Client: The target is an acetyltransferase (GNAT) family protein from Eubacteriales.

Target sequence: MRIRSMESKDIAAVRELIDYCKPLDLHTPFTYWILSEYFNNTCFVLEDEDEIVGYTGGMKSSSMDRTFYLWQIGLMPDYRGKGYFNMLMDQIINEVKAIGCKFLEFSVLSDNYQSINAFSNYAKKKGLPIEKRGSLSFYDKLTDEECKEDIYRISL

Starting minibinder sequence: MKKRIRVVFRGASEEFKESIREQVREFAERHGADYTSSDDEVVIDFDADDDDEMYLFLDSLNADEVEEDENGNFTLYID

Predicted complex (target, then binder):
Amino acid sequence: MRIRSMESKDIAAVRELIDYCKPLDLHTPFTYWILSEYFNNTCFVLEDEDEIVGYTGGMKSSSMDRTFYLWQIGLMPDYRGKGYFNMLMDQIINEVKAIGCKFLEFSVLSDNYQSINAFSNYAKKKGLPIEKRGSLSFYDKLTDEECKEDIYRISL
Amino acid sequence: MKKRIRVVFRGASEEFKESIREQVREFAERHGADYTSSDDEVVIDFDADDDDEMYLFLDSLNADEVEEDENGNFTLYID
């Protein structure tokens, strides 16, 4: 098992992995190409003998001081419950600190208690403060869907 | 088939232990599982008819070591 930066060759595998990670949104191939080309230093894949089995990625905010947004984190089903979430989080937290961020933020659907617990337990175990910074409720006319997201901040 | 998840604390603070106990208890309630707690251990026994939710739950606990036996029972160690 090893973690490395995402490369453009990984796009198909990452998209397949994200498709197994509901409720994460599956974005277009071009979205992941952008991540692999312009944000690859903060996007990581977990490999098991050449198979992509985990992904995490995000970007430093251009408008919020020293703030990183963790966009997605996910594991293939067979790799869940085995401590690999912690390995991915350790990798991205270390990089986020190295690029000078003091805050890592993420958003989760308001009823996604398992994701909230996963981030909260990680932060508490590392002695990092975590707080709910706000909420977003938004209606998308094109899909006739309402999305309710809570926004959390981990202080690094 | 009944499966067992055992969470063993090996050095976690009392505050963190209680937080984990509450999370495990809540999971047990949602699944109608048997729940037992002691000073250094939390155990649940439940029917594993939704393995995906179980694995996501195990990931959420942020364990330092995870063992799975031949019967599909889990022991998670939290330092």

Consultant: The structures and effects discussed here are a model's predictions, plausible but unconfirmed by measurement.

Client: What does Q23N do in the binder's first helix, where Gln23 rests against target Asn117 and hydrogen-bonds to target Asn121?

Consultant: It is predicted to boost binding, and this variant becomes the baseline. Asn23 keeps both interactions, while binder Ser19 gains hydrogen bonds to target Asn121 and Lys124. The shorter amide may let the helix settle closer.

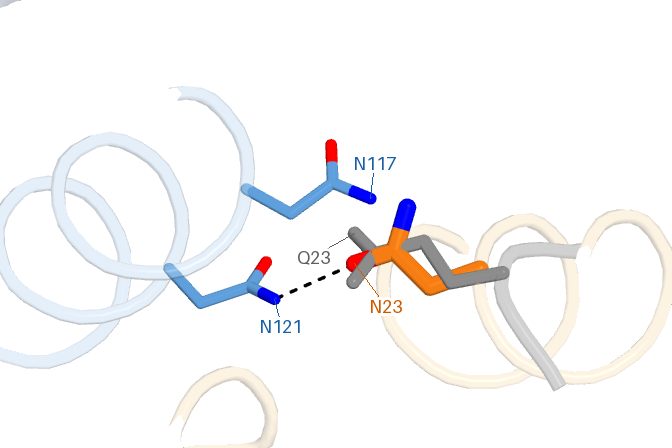
Q23N beside target Asn117 and Asn121, with the old side chain gray, the new one orange and target residues blue. In every panel, a dashed line is a polar contact in that particular model; the description keeps to bonds found in a majority of the models.

Client: Binder Phe16 lies against target Asn121, Lys124 and Lys125. How does F16V fare?

Consultant: Predicted binding is greatly diminished, so Phe16 stays. Valine only grazes the lysines, and the binder's second helix loses contacts with target Gly81, Phe85 and Gln114. In this setting, removing the ring seems to disturb how the whole binder sits.

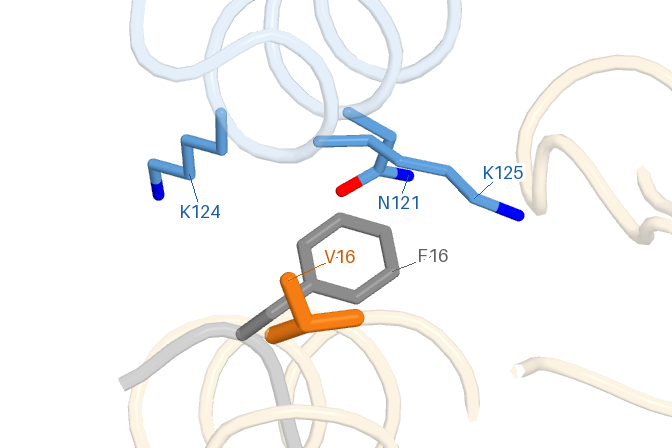
F16V beside target Asn121, Lys124 and Lys125.

Client: What about N62A? In a binder loop, Asn62 hydrogen-bonds to target Asn86 and touches target Asn121 and Lys125.

Consultant: This mutation is predicted to boost binding and joins the baseline. Ala62 still meets Asn121, its backbone hydrogen-bonds to Lys125, and binder Ile20 now reaches Asn121 too. A compact methyl group may fit well enough to outweigh the lost amide.

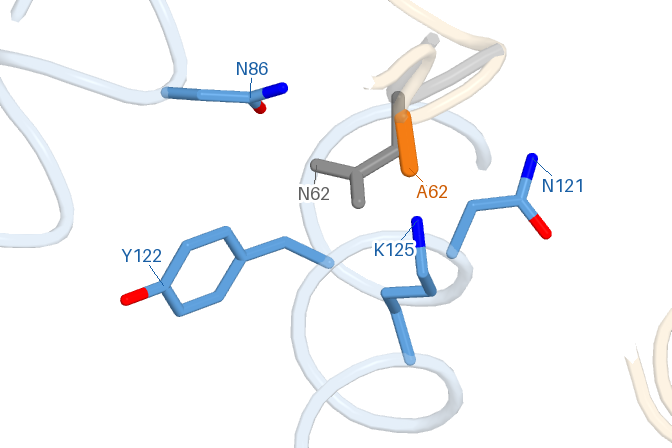
N62A among target Asn86, Asn121, Tyr122 and Lys125.

Client: And N23K, replacing the binder asparagine that touches target Asn117 and hydrogen-bonds to target Asn121?

Consultant: It is predicted to diminish binding severely, and Asn23 remains. The binder cannot be placed reliably, so there are no new contacts to interpret. Possibly a long, charged side chain fits poorly beside these neutral amides.

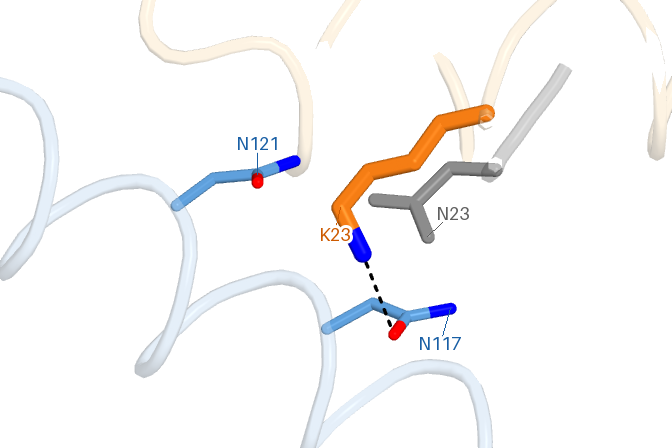
N23K near target Asn117 and Asn121.

Client: In the binder's second helix, Phe57 only brushes target Gln114. What happens with F57W?

Consultant: The prediction is for sharply diminished binding, leaving the baseline unchanged. Tryptophan also just skims Gln114. Binder Tyr55 gains a backbone hydrogen bond with target Gly81, but target Asn121 loses its contact with binder Ile20 and its hydrogen bond with binder Asn23. The larger ring may tilt the first helix away.

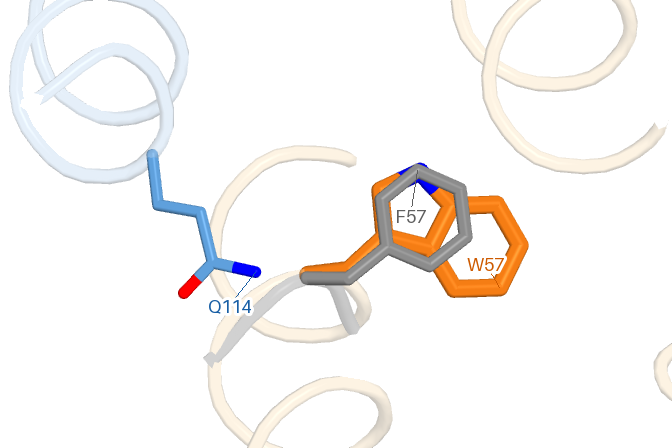
F57W beside target Gln114.

Client: How does N23E compare with binder Asn23, which engages target Asn117 and Asn121?

Consultant: Glutamate is predicted to diminish binding greatly and is not kept. It hydrogen-bonds to both asparagines and still touches Asn117, so the contacts alone don't explain the result. Taken with the glutamine and lysine results, it suggests a preference for a short, neutral side chain, perhaps because partly burying a charge is costly.

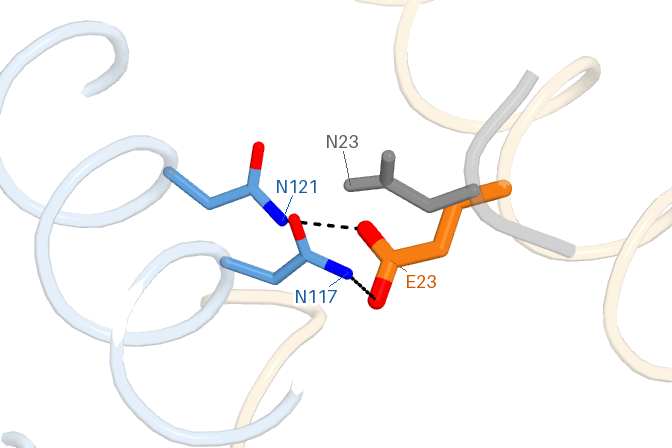
N23E next to target Asn117 and Asn121.

Client: Suppose F16H and F57D come together. Binder Phe16 covers target Asn121, Lys124 and Lys125, while binder Phe57 skims target Gln114.

Consultant: Together they are predicted to diminish binding heavily, so neither is adopted. His16 retains only Lys125. Asp57 hydrogen-bonds to target Tyr113 and Gln114, and binder Ser19 and Ser60 gain contacts, but binder Tyr55 and Leu58 leave target Arg80 and Gly81. The interface appears to shift, though neither mutation can be singled out.

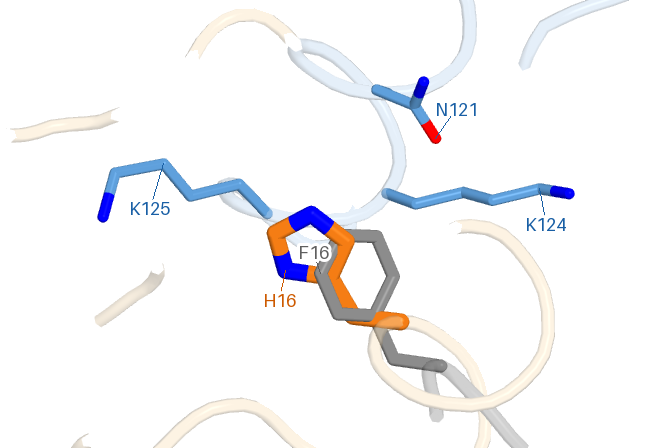
F16H with target Asn121, Lys124 and Lys125.

Client: Binder Asp59, in the second helix, touches target Arg80 and Phe85 and hydrogen-bonds to the backbone of target Gly81. What does D59Q do?

Consultant: It is predicted to diminish binding markedly, and Asp59 stays. Glutamine still meets Arg80 and Phe85 but loses the bond to Gly81. The short carboxylate probably has the reach that backbone requires, and its charge may also suit the nearby arginine.

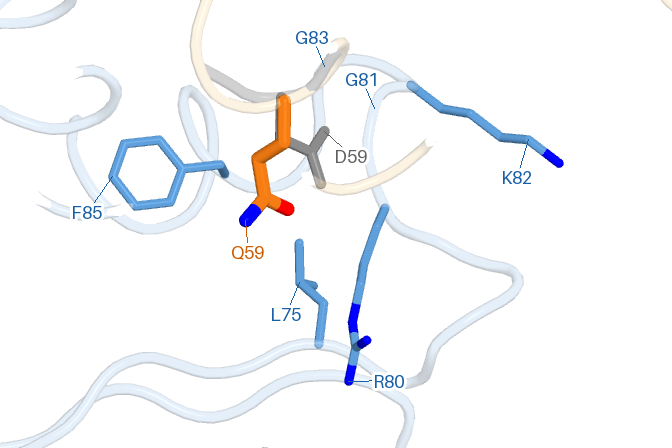
D59Q amid target residues including Arg80, Gly81 and Phe85.

Client: What about F16V with A63P? Binder Phe16 contacts target Asn121, Lys124 and Lys125, and the loop backbone at binder Ala63 hydrogen-bonds to target Asn86.

Consultant: The pair is predicted to boost binding, and both enter the baseline. Val16 rests against both lysines, Pro63 keeps the Asn86 bond, and binder Glu15 reaches Lys124. Binder Ser60 trades contact with target Asn117 for Gln114 and forms a backbone hydrogen bond with target Ala118. Proline may stiffen the loop in a shape that accommodates valine. However, A63P never appears alone, and the earlier F16V variant lacks Ala62, so the credit cannot be assigned.

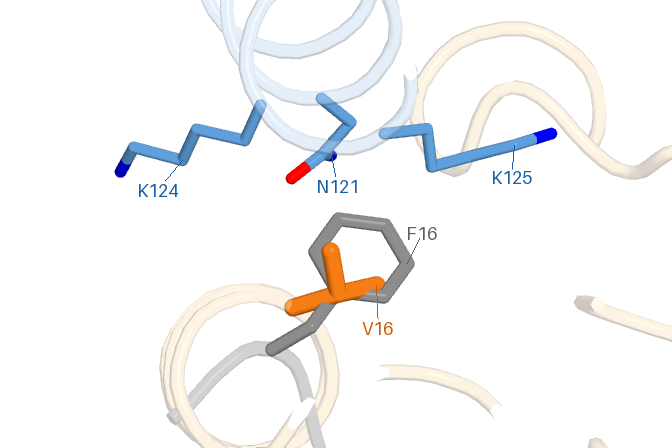
F16V alongside target Asn121, Lys124 and Lys125.

Client: Binder Ala62 now nestles against target Asn121 and Tyr122, its backbone bonded to target Asn86 and Lys125. How does A62E fare?

Consultant: Binding is predicted to diminish steeply, so alanine is retained. No dependable arrangement of the complex emerges. Since alanine also outperforms asparagine, this spot probably has little room for a larger polar group.

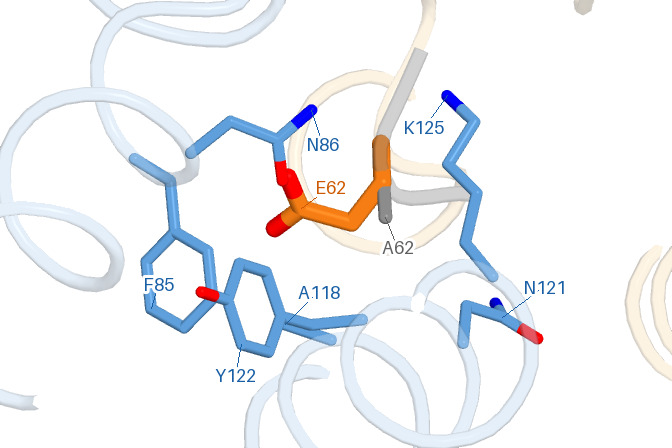
A62E among target residues including Asn86, Asn121, Tyr122 and Lys125.

Client: And E53N with F74L? The backbone of binder Glu53, in the second helix, hydrogen-bonds to target Gln114, while binder Phe74, on a strand, has no lasting target contact.

Consultant: This variant is predicted to diminish binding and is set aside. Asn53 only brushes Gln114, and Leu74 stays clear of the target. The lost bond could matter, as could altered packing within the binder, but the effects cannot be separated.

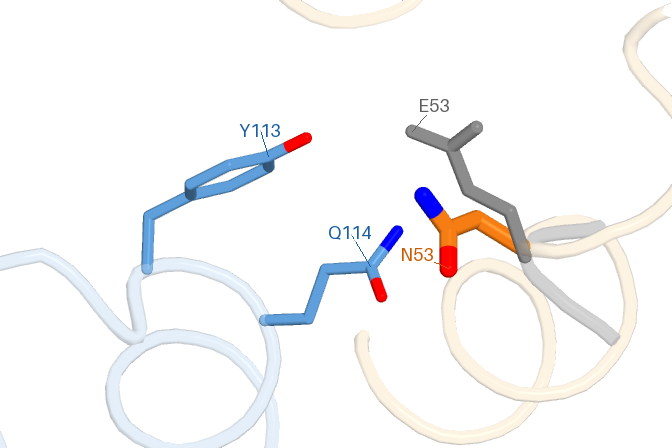
E53N near target Tyr113 and Gln114.

Client: Glu18 sits in the binder's first helix without consistently touching the target. What follows from E18D?

Consultant: Predicted binding is essentially unchanged, and the baseline keeps Glu18. Aspartate makes no steady contact either and preserves the charge, which likely explains the indifference.

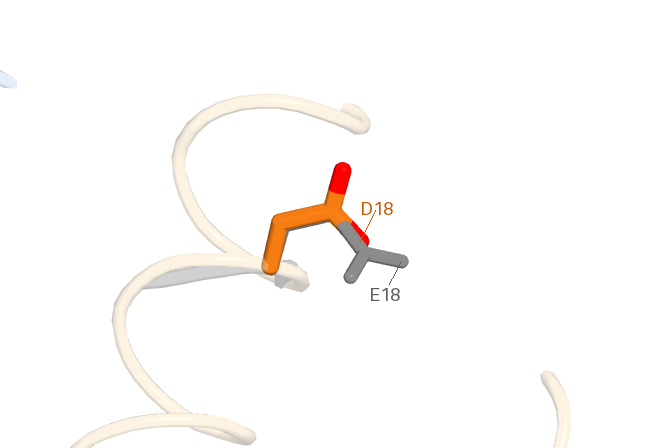
E18D, with no target residue close enough to be drawn.

Client: What does S60Q do in the second helix? Binder Ser60 touches target Gln114, and its backbone hydrogen-bonds to target Ala118 and Asn121.

Consultant: It is predicted to diminish binding greatly, so serine stays. Glutamine spreads across target Tyr113, Gln114 and Asn117 and keeps the Asn121 bond, but the Ala118 bond disappears, as does the bond from binder Glu53 to Gln114. Its bulk probably holds the backbones apart despite the wider side-chain contact.

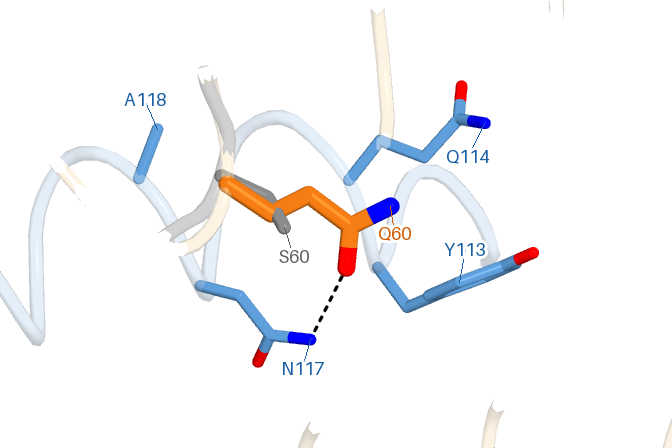
S60Q beside target Tyr113, Gln114, Asn117 and Ala118.

Client: How about D34E, at a binder loop position with no persistent target contact?

Consultant: Binding is predicted to stay about level, and Asp34 remains. Glutamate also finds no lasting partner on the target, so its extra length apparently matters little.

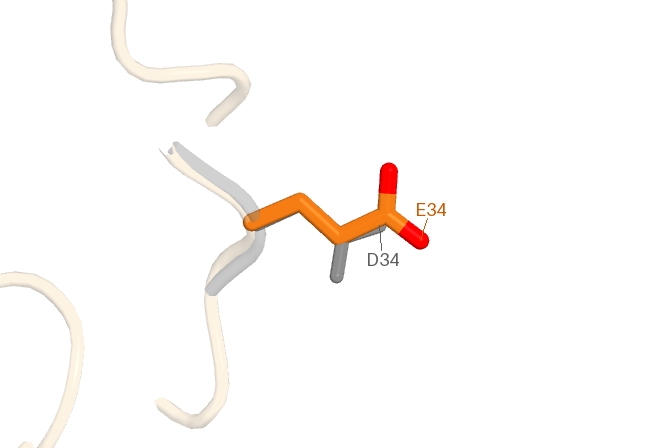
D34E, with no target residue near enough to show.

Client: Binder Val16 leans on target Lys124 and Lys125. What is the effect of V16D?

Consultant: Strongly diminished binding is predicted, and valine is kept. Aspartate touches only Lys124, forms no salt bridge, and binder Glu15 loses its contact with that lysine. Lysines have long hydrocarbon stems, which here seem to favor a nonpolar neighbor over an opposite charge.

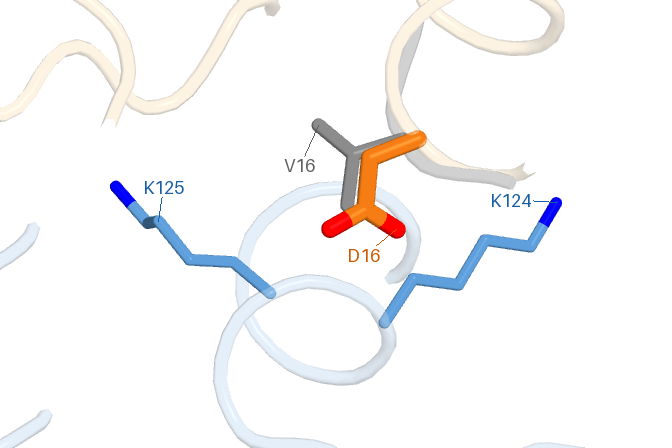
V16D next to target Lys124 and Lys125.

Client: In the binder's second helix, Tyr55 lies against target Arg80. What about Y55Q?

Consultant: That mutation is predicted to diminish binding and is dropped. Glutamine still reaches Arg80, but binder Arg30 loses contact with target Tyr113, and binder Glu53 loses its bond to target Gln114. A broad aromatic face may support the arginine better and steady the binder's orientation.

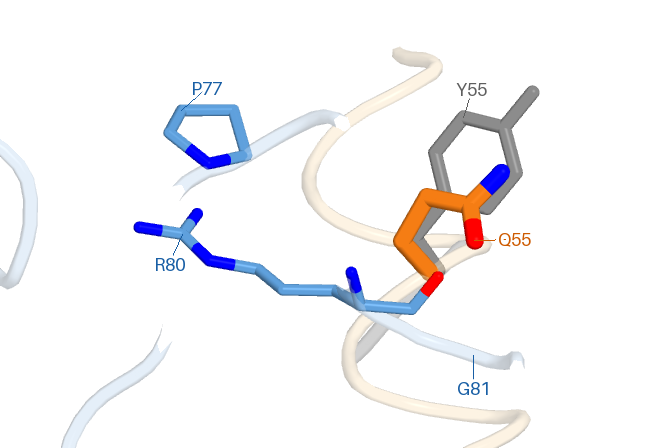
Y55Q near target Pro77, Arg80 and Gly81.

Client: And I20Y in the first helix, where binder Ile20 touches target Asn121?

Consultant: Tyrosine is predicted to diminish binding, so isoleucine stays. Tyr20 keeps the Asn121 contact and binder Ile78 reaches target Lys125, but binder Glu15 and Val16 leave target Lys124, and binder Ser19 loses its bond to Asn121. The bigger ring may push this stretch of helix outward.

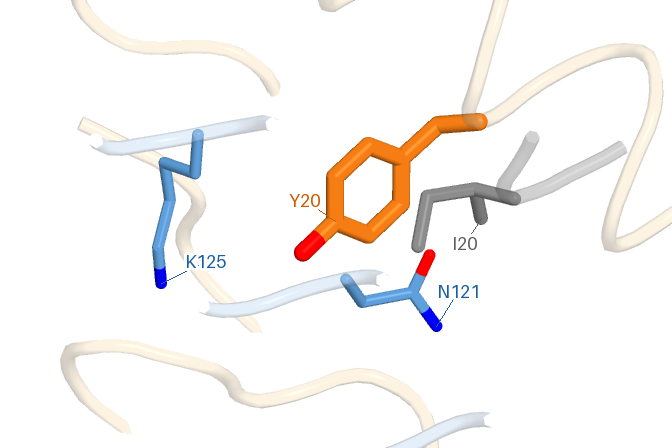
I20Y beside target Asn121 and Lys125.

Client: What happens with F27Y and Y35I? Binder Phe27, in the first helix, grazes target Tyr113 and Gln114, while binder Tyr35, on a strand, makes no regular target contact.

Consultant: The pair is predicted to leave binding much the same, and neither is carried forward. Tyr27 only skims Gln114, and Ile35 remains off the interface. Both positions look peripheral, although opposing effects could cancel.

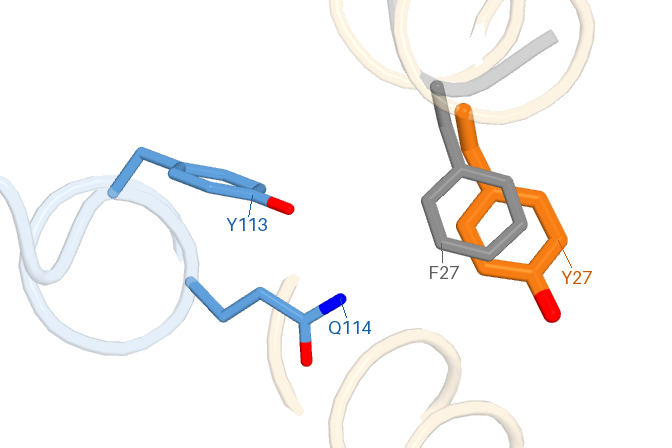
F27Y near target Tyr113 and Gln114.

Client: Which design comes out best overall?

Consultant: The baseline carrying F16V, Q23N, N62A and A63P. Together these mutations are predicted to boost binding greatly over the starting design, with a confidently modelled interface.

Final sequence: MKKRIRVVFRGASEEVKESIRENVREFAERHGADYTSSDDEVVIDFDADDDDEMYLFLDSLAPDEVEEDENGNFTLYID

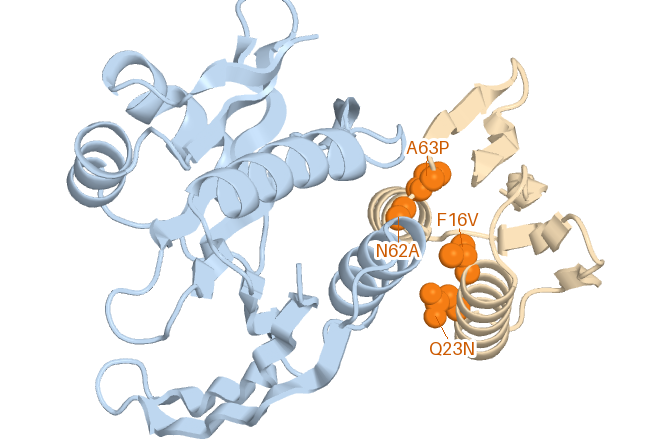
The whole final complex, with the target pale blue, the binder pale orange and side chains that differ from the start as orange spheres.

Client: So what does this target want from a binder?

Consultant: The predictions favor a close fit along the target helix running from Tyr113 to Lys125. On the binder's first helix, that means a short neutral amide at 23, with Ser19 and Ile20 also engaging target Asn121. Binder position 16 suits a nonpolar side chain against target Lys124 and Lys125, though valine is favored only in the variant that also has Ala62 and Pro63. Small residues at binder positions 60 and 62 appear to let the backbone make its own hydrogen bonds to the target.

At the target loop around Arg80 and Gly81, the predictions favor an aromatic ring at binder position 55 and aspartate at 59. They argue against extra bulk at binder positions 20, 57 and 60, acidic residues at 16 and 62, and long side chains of either charge at 23. Additional side-chain contacts need not improve predicted binding, especially when they come at the cost of close backbone contacts.